# Editing a nanobody against ribosomal protein bS6

The surface this nanobody covers is mostly beta strand, with hydrophobic and charged side chains lying close together and with loops and a helix alongside. It belongs to small ribosomal subunit protein bS6 from Deferribacterales. All structures and binding outcomes here are computed predictions, not measurements.

Target sequence: MRVYETLFIVKPDLSQEDANKVFEQFKELIVKHNGKILHEEVWGKKTLAYKIQKFSEGYYFLINFEAEADFPKELERRFRLNESVIRFIVIKIDGKKFKLRNQPKKEETTPEEPKETVEEAKNEE

Starting nanobody: EVQLVESGGGVVQPGGSLRLSCAASGFTLSDSMVYWYRQAAGIERELIASIVYGGIILYVDSVKGRFTISRDNSENTMYLQMNSLRAEDTGLYYCAAREPGQPPFGGKYLPGYWGQGTLVTVSS

Structure prediction before any mutation:
């Protein structure tokens, strides 16, 4: 089992609901191949500096997961086949580095909601 | 030890330009997602530009076409070129970074590494 991070972009012409279904589909794929979801982020719709496949926007999703070493190739294959995914990147994470950096002090790994950005500045401690 | 150090802030007239720099040490900037944030007085800190995985560049609408984020991997430094500056661009500018696998800061998906900020004042 190894640790990975993927960032992928879904077409902006889908509803948020349909983009989220694509996200759930890939999480299910990971679990189906004996992977484990460690962390997930939904960034929402973002404006691109340049177009990808004629789009100037996209829905961004990030997943940290554990999986067998041969699974990332299958994940990338499934990304390429999905017409709603316009870009993806899969990165292998050094598991020792990941564990050391993510060692909890007390608590505070609970993602609340980055849905609206109005309150982000209040996060400073 | 991880460190991000911003420089290049100052006072400039509307329509002017500034180039901000952010020197990184203790980690490799090219392996990371990198960000510029700004904070005006009395307003919450906002993300304005980033380079995420695969070299994908993102801007908020208010700076697109005026600001350019870039990165020099050989110098472990990132930049923000700011053109056509407006009074509304006045604020404290922070660089930030997130290594792959770094946990969310404060539960809001914020980057874990931050600089101290450099002040930009746009005044007529």
């Amino acid at each position: 089992m190894r640790v990975y991070e993927t960032l992928f972009i879904v077409k902006p012409d889908l509803s948020q609901e349909d983009a989220n279904k694509v996200f759930e589909q890939f999480k299910e794929l990971i679990v189906k191949h004996n992977g484990k979801i460690l962390h997930e982020e939904v960034w929402g719709k973002k404006t691109l500096a340049y177009k990808i496949q004629k789009f100037s926007e996209g829905y961004y999703f990030l997943i940290n997961f554990e999986a067998e070493a041969d699974f990332p190739k299958e994940l990338e294959r499934r990304f390429r086949l999905n017409e709603s995914v316009i870009r993806f990147i899969v990165i292998k994470i050094d598991g020792k580095k990941f564990k050391l950096r993510n060692q909890p002090k007390k608590e505070e790994t609970t993602p609340e909601e980055p849905k609206e950005t109005v309150e982000e500045a209040k996060n400073e401690e | 030890e991880v460190q991000l150090v911003e420089s290049g802030g100052g006072v400039v007239q509307p329509g002017g330009s500034l180039r901000l720099s952010c020197a990184a040490s203790g980690f490799t900037l090219s392996d990371s997602m990198v960000y510029w944030y700004r904070q005006a007085a009395g307003i919450e800190r906002e993300l304005i530009a980033s380079i995420v995985y695969g070299g994908i560049i993102l801007y908020v609408d208010s700076v697109k076409g005026r600001f350019t984020i870039s990165r020099d991997n050989s110098e472990n430094t990132m930049y923000l070129q700011m053109n056509s500056l407006r009074a509304e661009d006045t604020g404290l500018y922070y660089c930030a970074a997130r290594e792959p696998g770094q946990p969310p800061f404060g539960g809001k998906y914020l980057p874990g590494y931050w600089g101290q900020g450099t002040l930009v004042t746009v005044s007529s």

Numbering is sequential along each chain and follows no antibody scheme. Each round edits the template, meaning the best design so far.

## Round 1: Y113G

Binder Tyr113, in CDR3, only grazes Arg101 on the target helix. Y113G gives what is likely a far poorer binder than the template, and the variant has no reliable pose. So slight a contact hardly explains this; the ring may support the loop, which glycine would loosen.

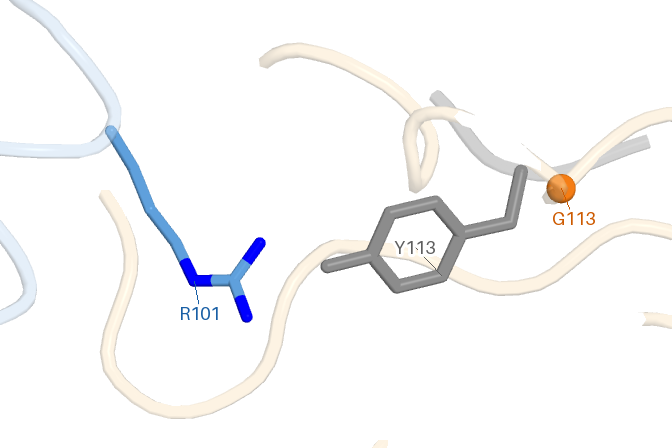
Y113G laid onto the template's pose near target Arg101, with the old side chain gray, the new residue orange and the target blue. Only one of the repeated predictions is pictured each time, with dashes for its possible hydrogen bonds; the text goes by what most predictions agree on, which may be fewer bonds.

## Round 2: P100N

Binder Pro100, also in CDR3, lightly brushes target Glu5, Ile91 and Ile93. There is reason to expect that P100N makes binding much weaker. No dependable complex emerges. Proline restricts the backbone, so it may be holding its neighbors in position against the target.

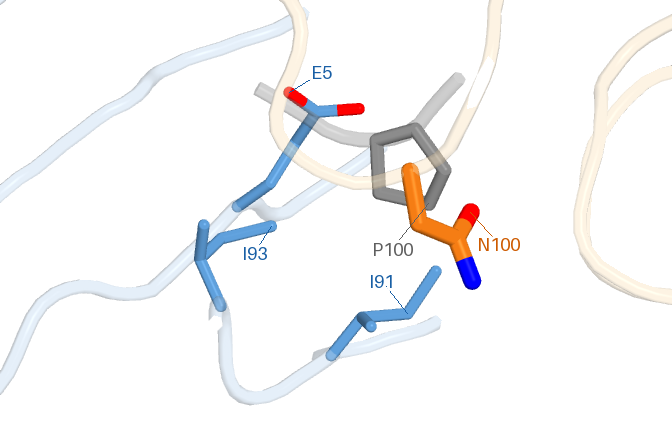
P100N laid onto the template's pose, with target Glu5, Ile91 and Ile93.

## Round 3: E99D+P104Q+Y109A

In CDR3, Glu99 forms a salt bridge with target Arg101, Pro104 rests on target His39, and Tyr109 lies against target Glu41 and Trp43. Carrying E99D+P104Q+Y109A, the nanobody is predicted to bind far more weakly than the template. Its placement becomes uncertain. A shorter acid, a freer backbone and a missing ring could each hurt, but their effects cannot be separated.

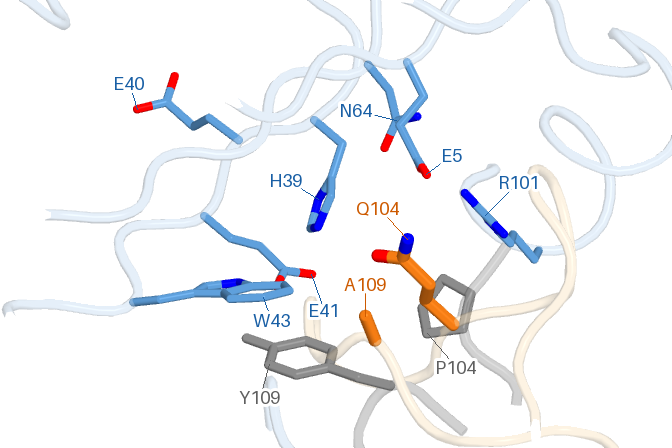
Y109A and P104Q, with target residues including His39, Glu41 and Trp43.

## Round 4: L110Y

Leu110 in CDR3 makes only marginal contact with target Glu120. Once L110Y is in the sequence, predicted affinity is lower, though the drop is smaller than in the earlier rounds. The pose is unreliable, and the contacts offer no clear reason.

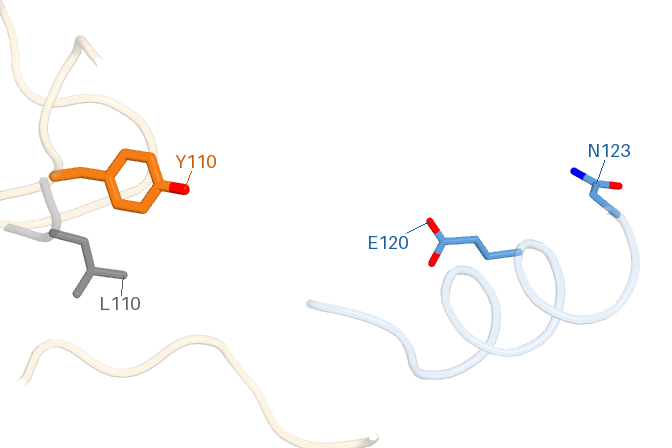
L110Y with target Glu120 and Asn123.

## Round 5: V52L+L58M+P103H

In CDR2, Val52 touches target Leu7 and Trp43, while Leu58 meets target Lys46, Leu48 and Tyr60. Pro103 in CDR3 sits against target Arg101 and Asn102. Set against the template, V52L+L58M+P103H shows superior predicted binding, and all three edits are carried forward.

The pose shifts. Binder Leu52 keeps both partners and adds target Tyr60, while binder Met58 retains target Lys46 and Tyr60. Binder His103 touches target His39 and Asn102, with a backbone hydrogen bond to the latter, and neighboring Pro104 gains target Glu41. The longer leucine may fill the hydrophobic patch better, but no single edit can take the credit.

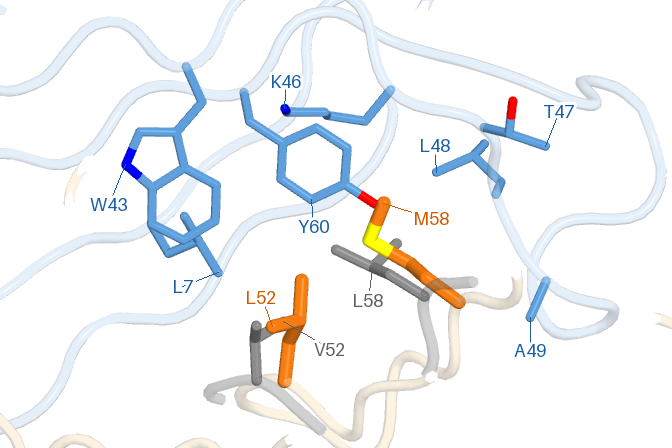
L58M and V52L, with target residues including Leu7, Trp43, Lys46 and Tyr60.

## Round 6: R98K

Arg98 in CDR3 pairs with Glu41 on a target strand through a salt bridge. With R98K, this is likely a much poorer binder than the template. No convincing pose remains. Lysine keeps the charge, which suggests that arginine's reach or its flat, multiply hydrogen-bonding tip is what counts.

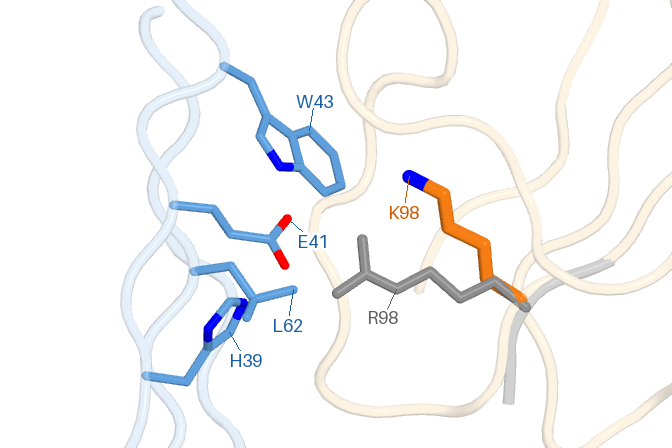
R98K laid onto the template's pose, with target His39, Glu41, Trp43 and Leu62.

## Round 7: E99Y

Binder Glu99 lies along target Arg101 and makes a salt bridge with it. E99Y is expected to make binding far weaker. The variant cannot be placed with confidence. Tyrosine can stack on arginine, but a neutral ring apparently does not replace the charge pair here.

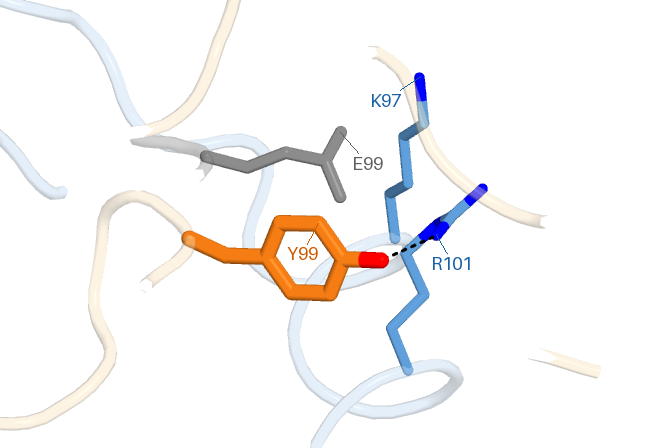
E99Y with target Lys97 and Arg101.

## Round 8: G54K

Gly54 in CDR2 hydrogen-bonds through its backbone to target Arg87. Carrying G54K, the nanobody is predicted to be a much weaker binder than the template, with no settled pose. Lysine would bring a positive charge near the arginine, and the turn may also need glycine's backbone freedom.

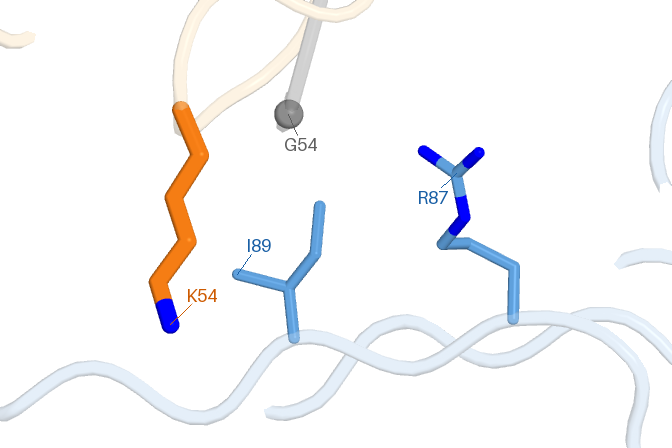
G54K with target Arg87 and Ile89.

## Round 9: Y53P

Tyr53 in CDR2 covers target Glu5, Leu7, Ile89 and Ile91, and hydrogen-bonds to that glutamate. Once Y53P is in place, computed affinity is far lower and the binding mode is unresolved. Tyrosine suits a hydrophobic strand surface with an acid at its edge. Proline probably gives up both kinds of contact and may distort the loop.

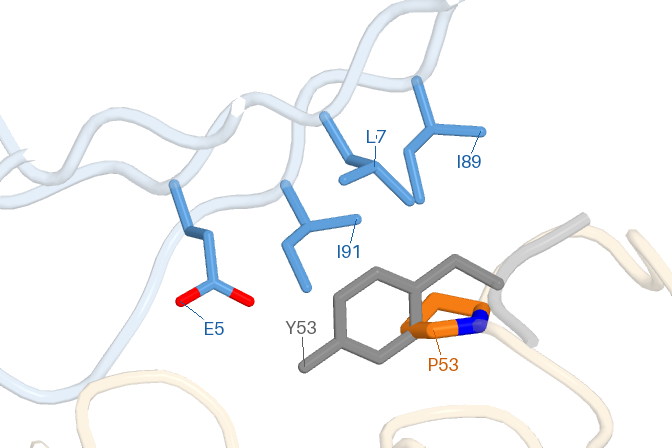
Y53P with target Glu5, Leu7, Ile89 and Ile91.

## Round 10: M33H+P104A+Y109F

Met33 in CDR1 touches target Trp43, and binder Pro104 touches target His39 and Glu41. Binder Tyr109 runs along target Glu41, Val42 and Trp43, hydrogen-bonding to the valine's backbone. Compared with the template, M33H+P104A+Y109F has greatly inferior predicted binding and no trustworthy pose. Phenylalanine lacks the hydroxyl for that bond, but altered packing from either other edit could matter as much.

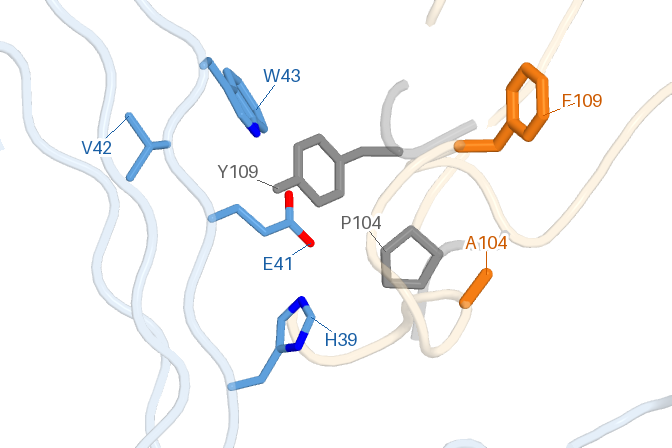
Y109F and P104A with target His39, Glu41, Val42 and Trp43.

## Round 11: H103Y

Binder His103 contacts target His39 and Asn102. H103Y yields what is likely a better binder, and it becomes the template.

In a shifted pose, Tyr103 keeps those contacts and the backbone hydrogen bond to target Asn102, and also reaches target Asn64 and Phe98. The larger ring seems to span the space between strands and helix more fully.

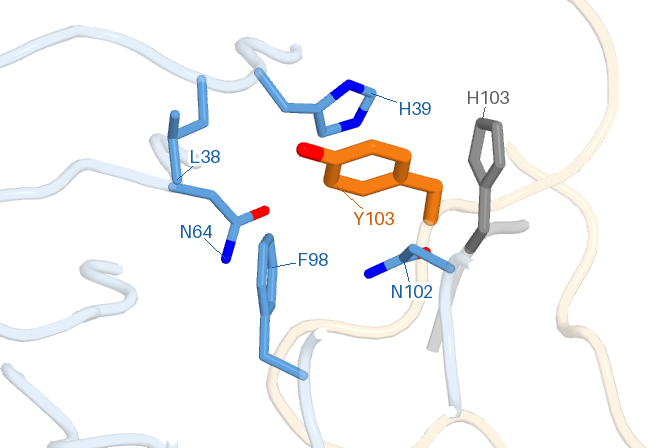
H103Y with target Leu38, His39, Asn64, Phe98 and Asn102.

## Round 12: I56E+M58W+Y103N

In CDR2, Ile56 leans on target Tyr60 and Arg87, and Met58 on target Lys46 and Tyr60. Binder Tyr103 bridges the strands and helix. There is reason to expect much weaker binding from I56E+M58W+Y103N. No clear pose is found. A new charge on a packing surface, a bulky tryptophan or the lost ring could each be responsible.

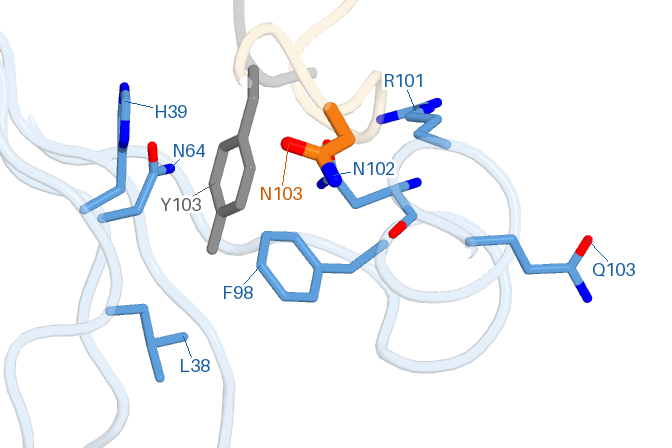
Y103N laid onto the template's pose, with target residues including His39, Asn64, Phe98 and Asn102.

## Round 13: Y103S

Here binder Tyr103, which touches target His39, Asn64, Phe98 and Asn102, changes alone. Carrying Y103S, the nanobody is predicted to bind far more weakly than the template, and its position is uncertain. Serine keeps a hydroxyl but has little reach, so the ring's bulk is probably what matters.

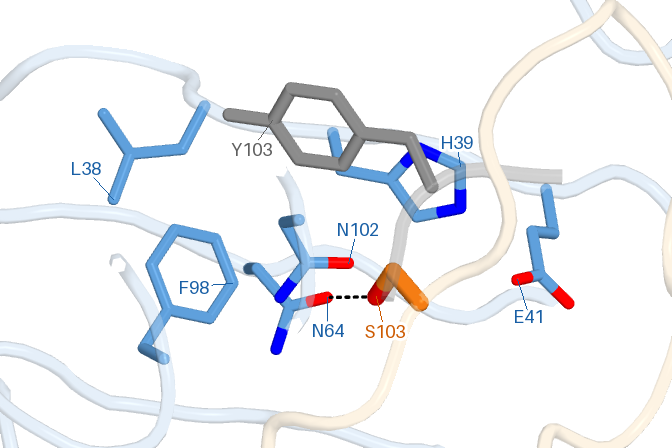
Y103S with target residues including His39, Asn64, Phe98 and Asn102.

## Round 14: I56L+R98L+Y103R

Binder Ile56 contacts target Tyr60 and Arg87, binder Arg98 pairs with target Glu41, and binder Tyr103 sits between strands and helix. With I56L+R98L+Y103R in the sequence, expected affinity is much lower. There is no reliable complex to inspect. Rounds 6 and 13 make the edits at 98 and 103 plausible causes, while the effect of I56L remains unknown.

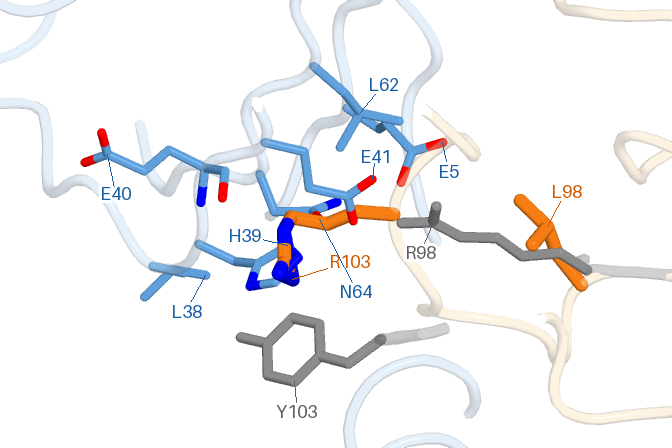
Y103R and R98L laid onto the template's pose, with target residues including His39, Glu41 and Asn64.

## Round 15: F105R

Phe105 in CDR3 has no consistent contact with the target. Set against the template, F105R comes out superior in predicted binding, and the edit is kept.

The pose shifts, yet Arg105 only skims target Pro111, too little to explain the gain. Arginine may tolerate solvent better than phenylalanine, or benefit from the acidic stretch around target Glu113.

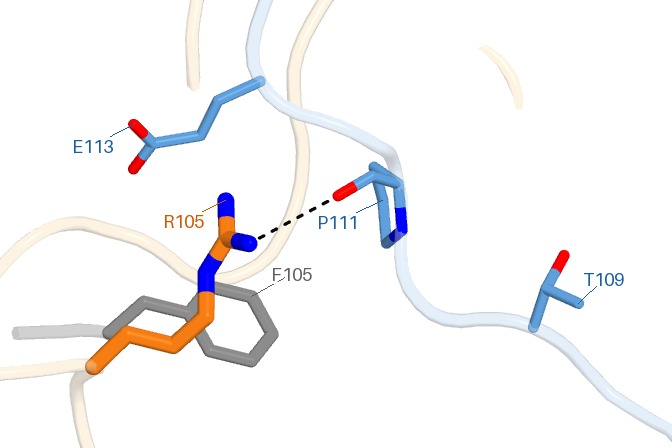
F105R with target Thr109, Pro111 and Glu113.

## Round 16: Y59L

Tyr59 in CDR2 rests against Ala49 in a target loop. Y59L leaves the binder likely on par with the template, so the edit is not carried forward. Leu59 touches the same alanine, suggesting that this small contact does not need a ring.

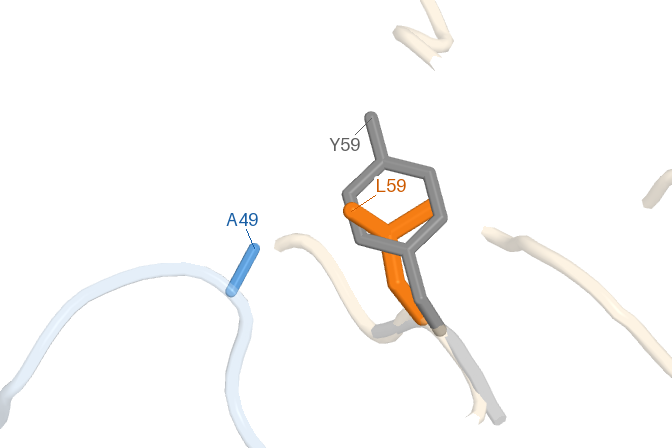
Y59L with target Ala49.

## The design with V52L+L58M+P103Y+F105R

The best design is the one from round 15, which also carries the changes from rounds 5 and 11. It is predicted to bind far better than the start, and its interface is modelled with confidence.

Final sequence: EVQLVESGGGVVQPGGSLRLSCAASGFTLSDSMVYWYRQAAGIERELIASILYGGIIMYVDSVKGRFTISRDNSENTMYLQMNSLRAEDTGLYYCAAREPGQYPRGGKYLPGYWGQGTLVTVSS

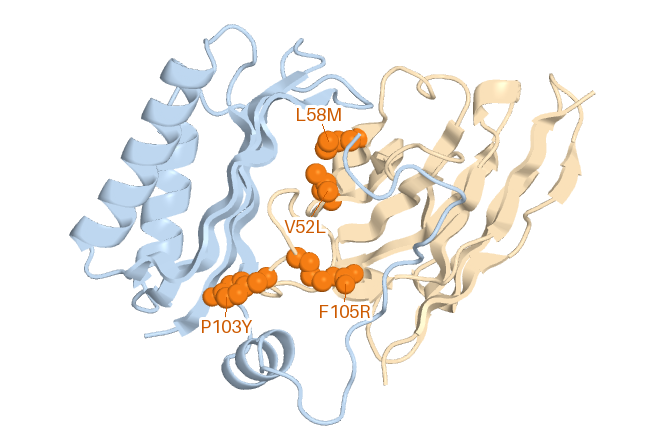
The whole final complex, with the target pale blue, the binder pale orange and side chains that differ from the start as orange spheres.

## What this target wants from a binder

In CDR2, the predictions favor hydrophobic cover for the target's strands. Binder Tyr53 lies over target Leu7, Ile89 and Ile91 while bonding to Glu5, and binder Gly54 offers its backbone to target Arg87. Binder Leu52, Ile56 and Met58 surround target Tyr60, though none is tested alone. Binder position 59 accepts tyrosine or leucine.

In CDR3, they favor arginine at 98 for target Glu41, glutamate at 99 for target Arg101, and a large aromatic at 103, where tyrosine beats histidine and serine. Binder Pro104 and Tyr109 line the target strand from His39 to Trp43 and look worth keeping, although the evidence comes from combined edits. Arginine is preferred to phenylalanine at binder position 105, for unclear reasons.

The predictions argue against shrinking the binder's rings at 53 and 103, putting lysine at 54, or disturbing either salt bridge, even with a residue of the same charge. They also caution against treating a light contact as a free position: replacing binder Pro100, Leu110 or Tyr113 costs predicted binding in each case tried, possibly because these residues shape CDR3.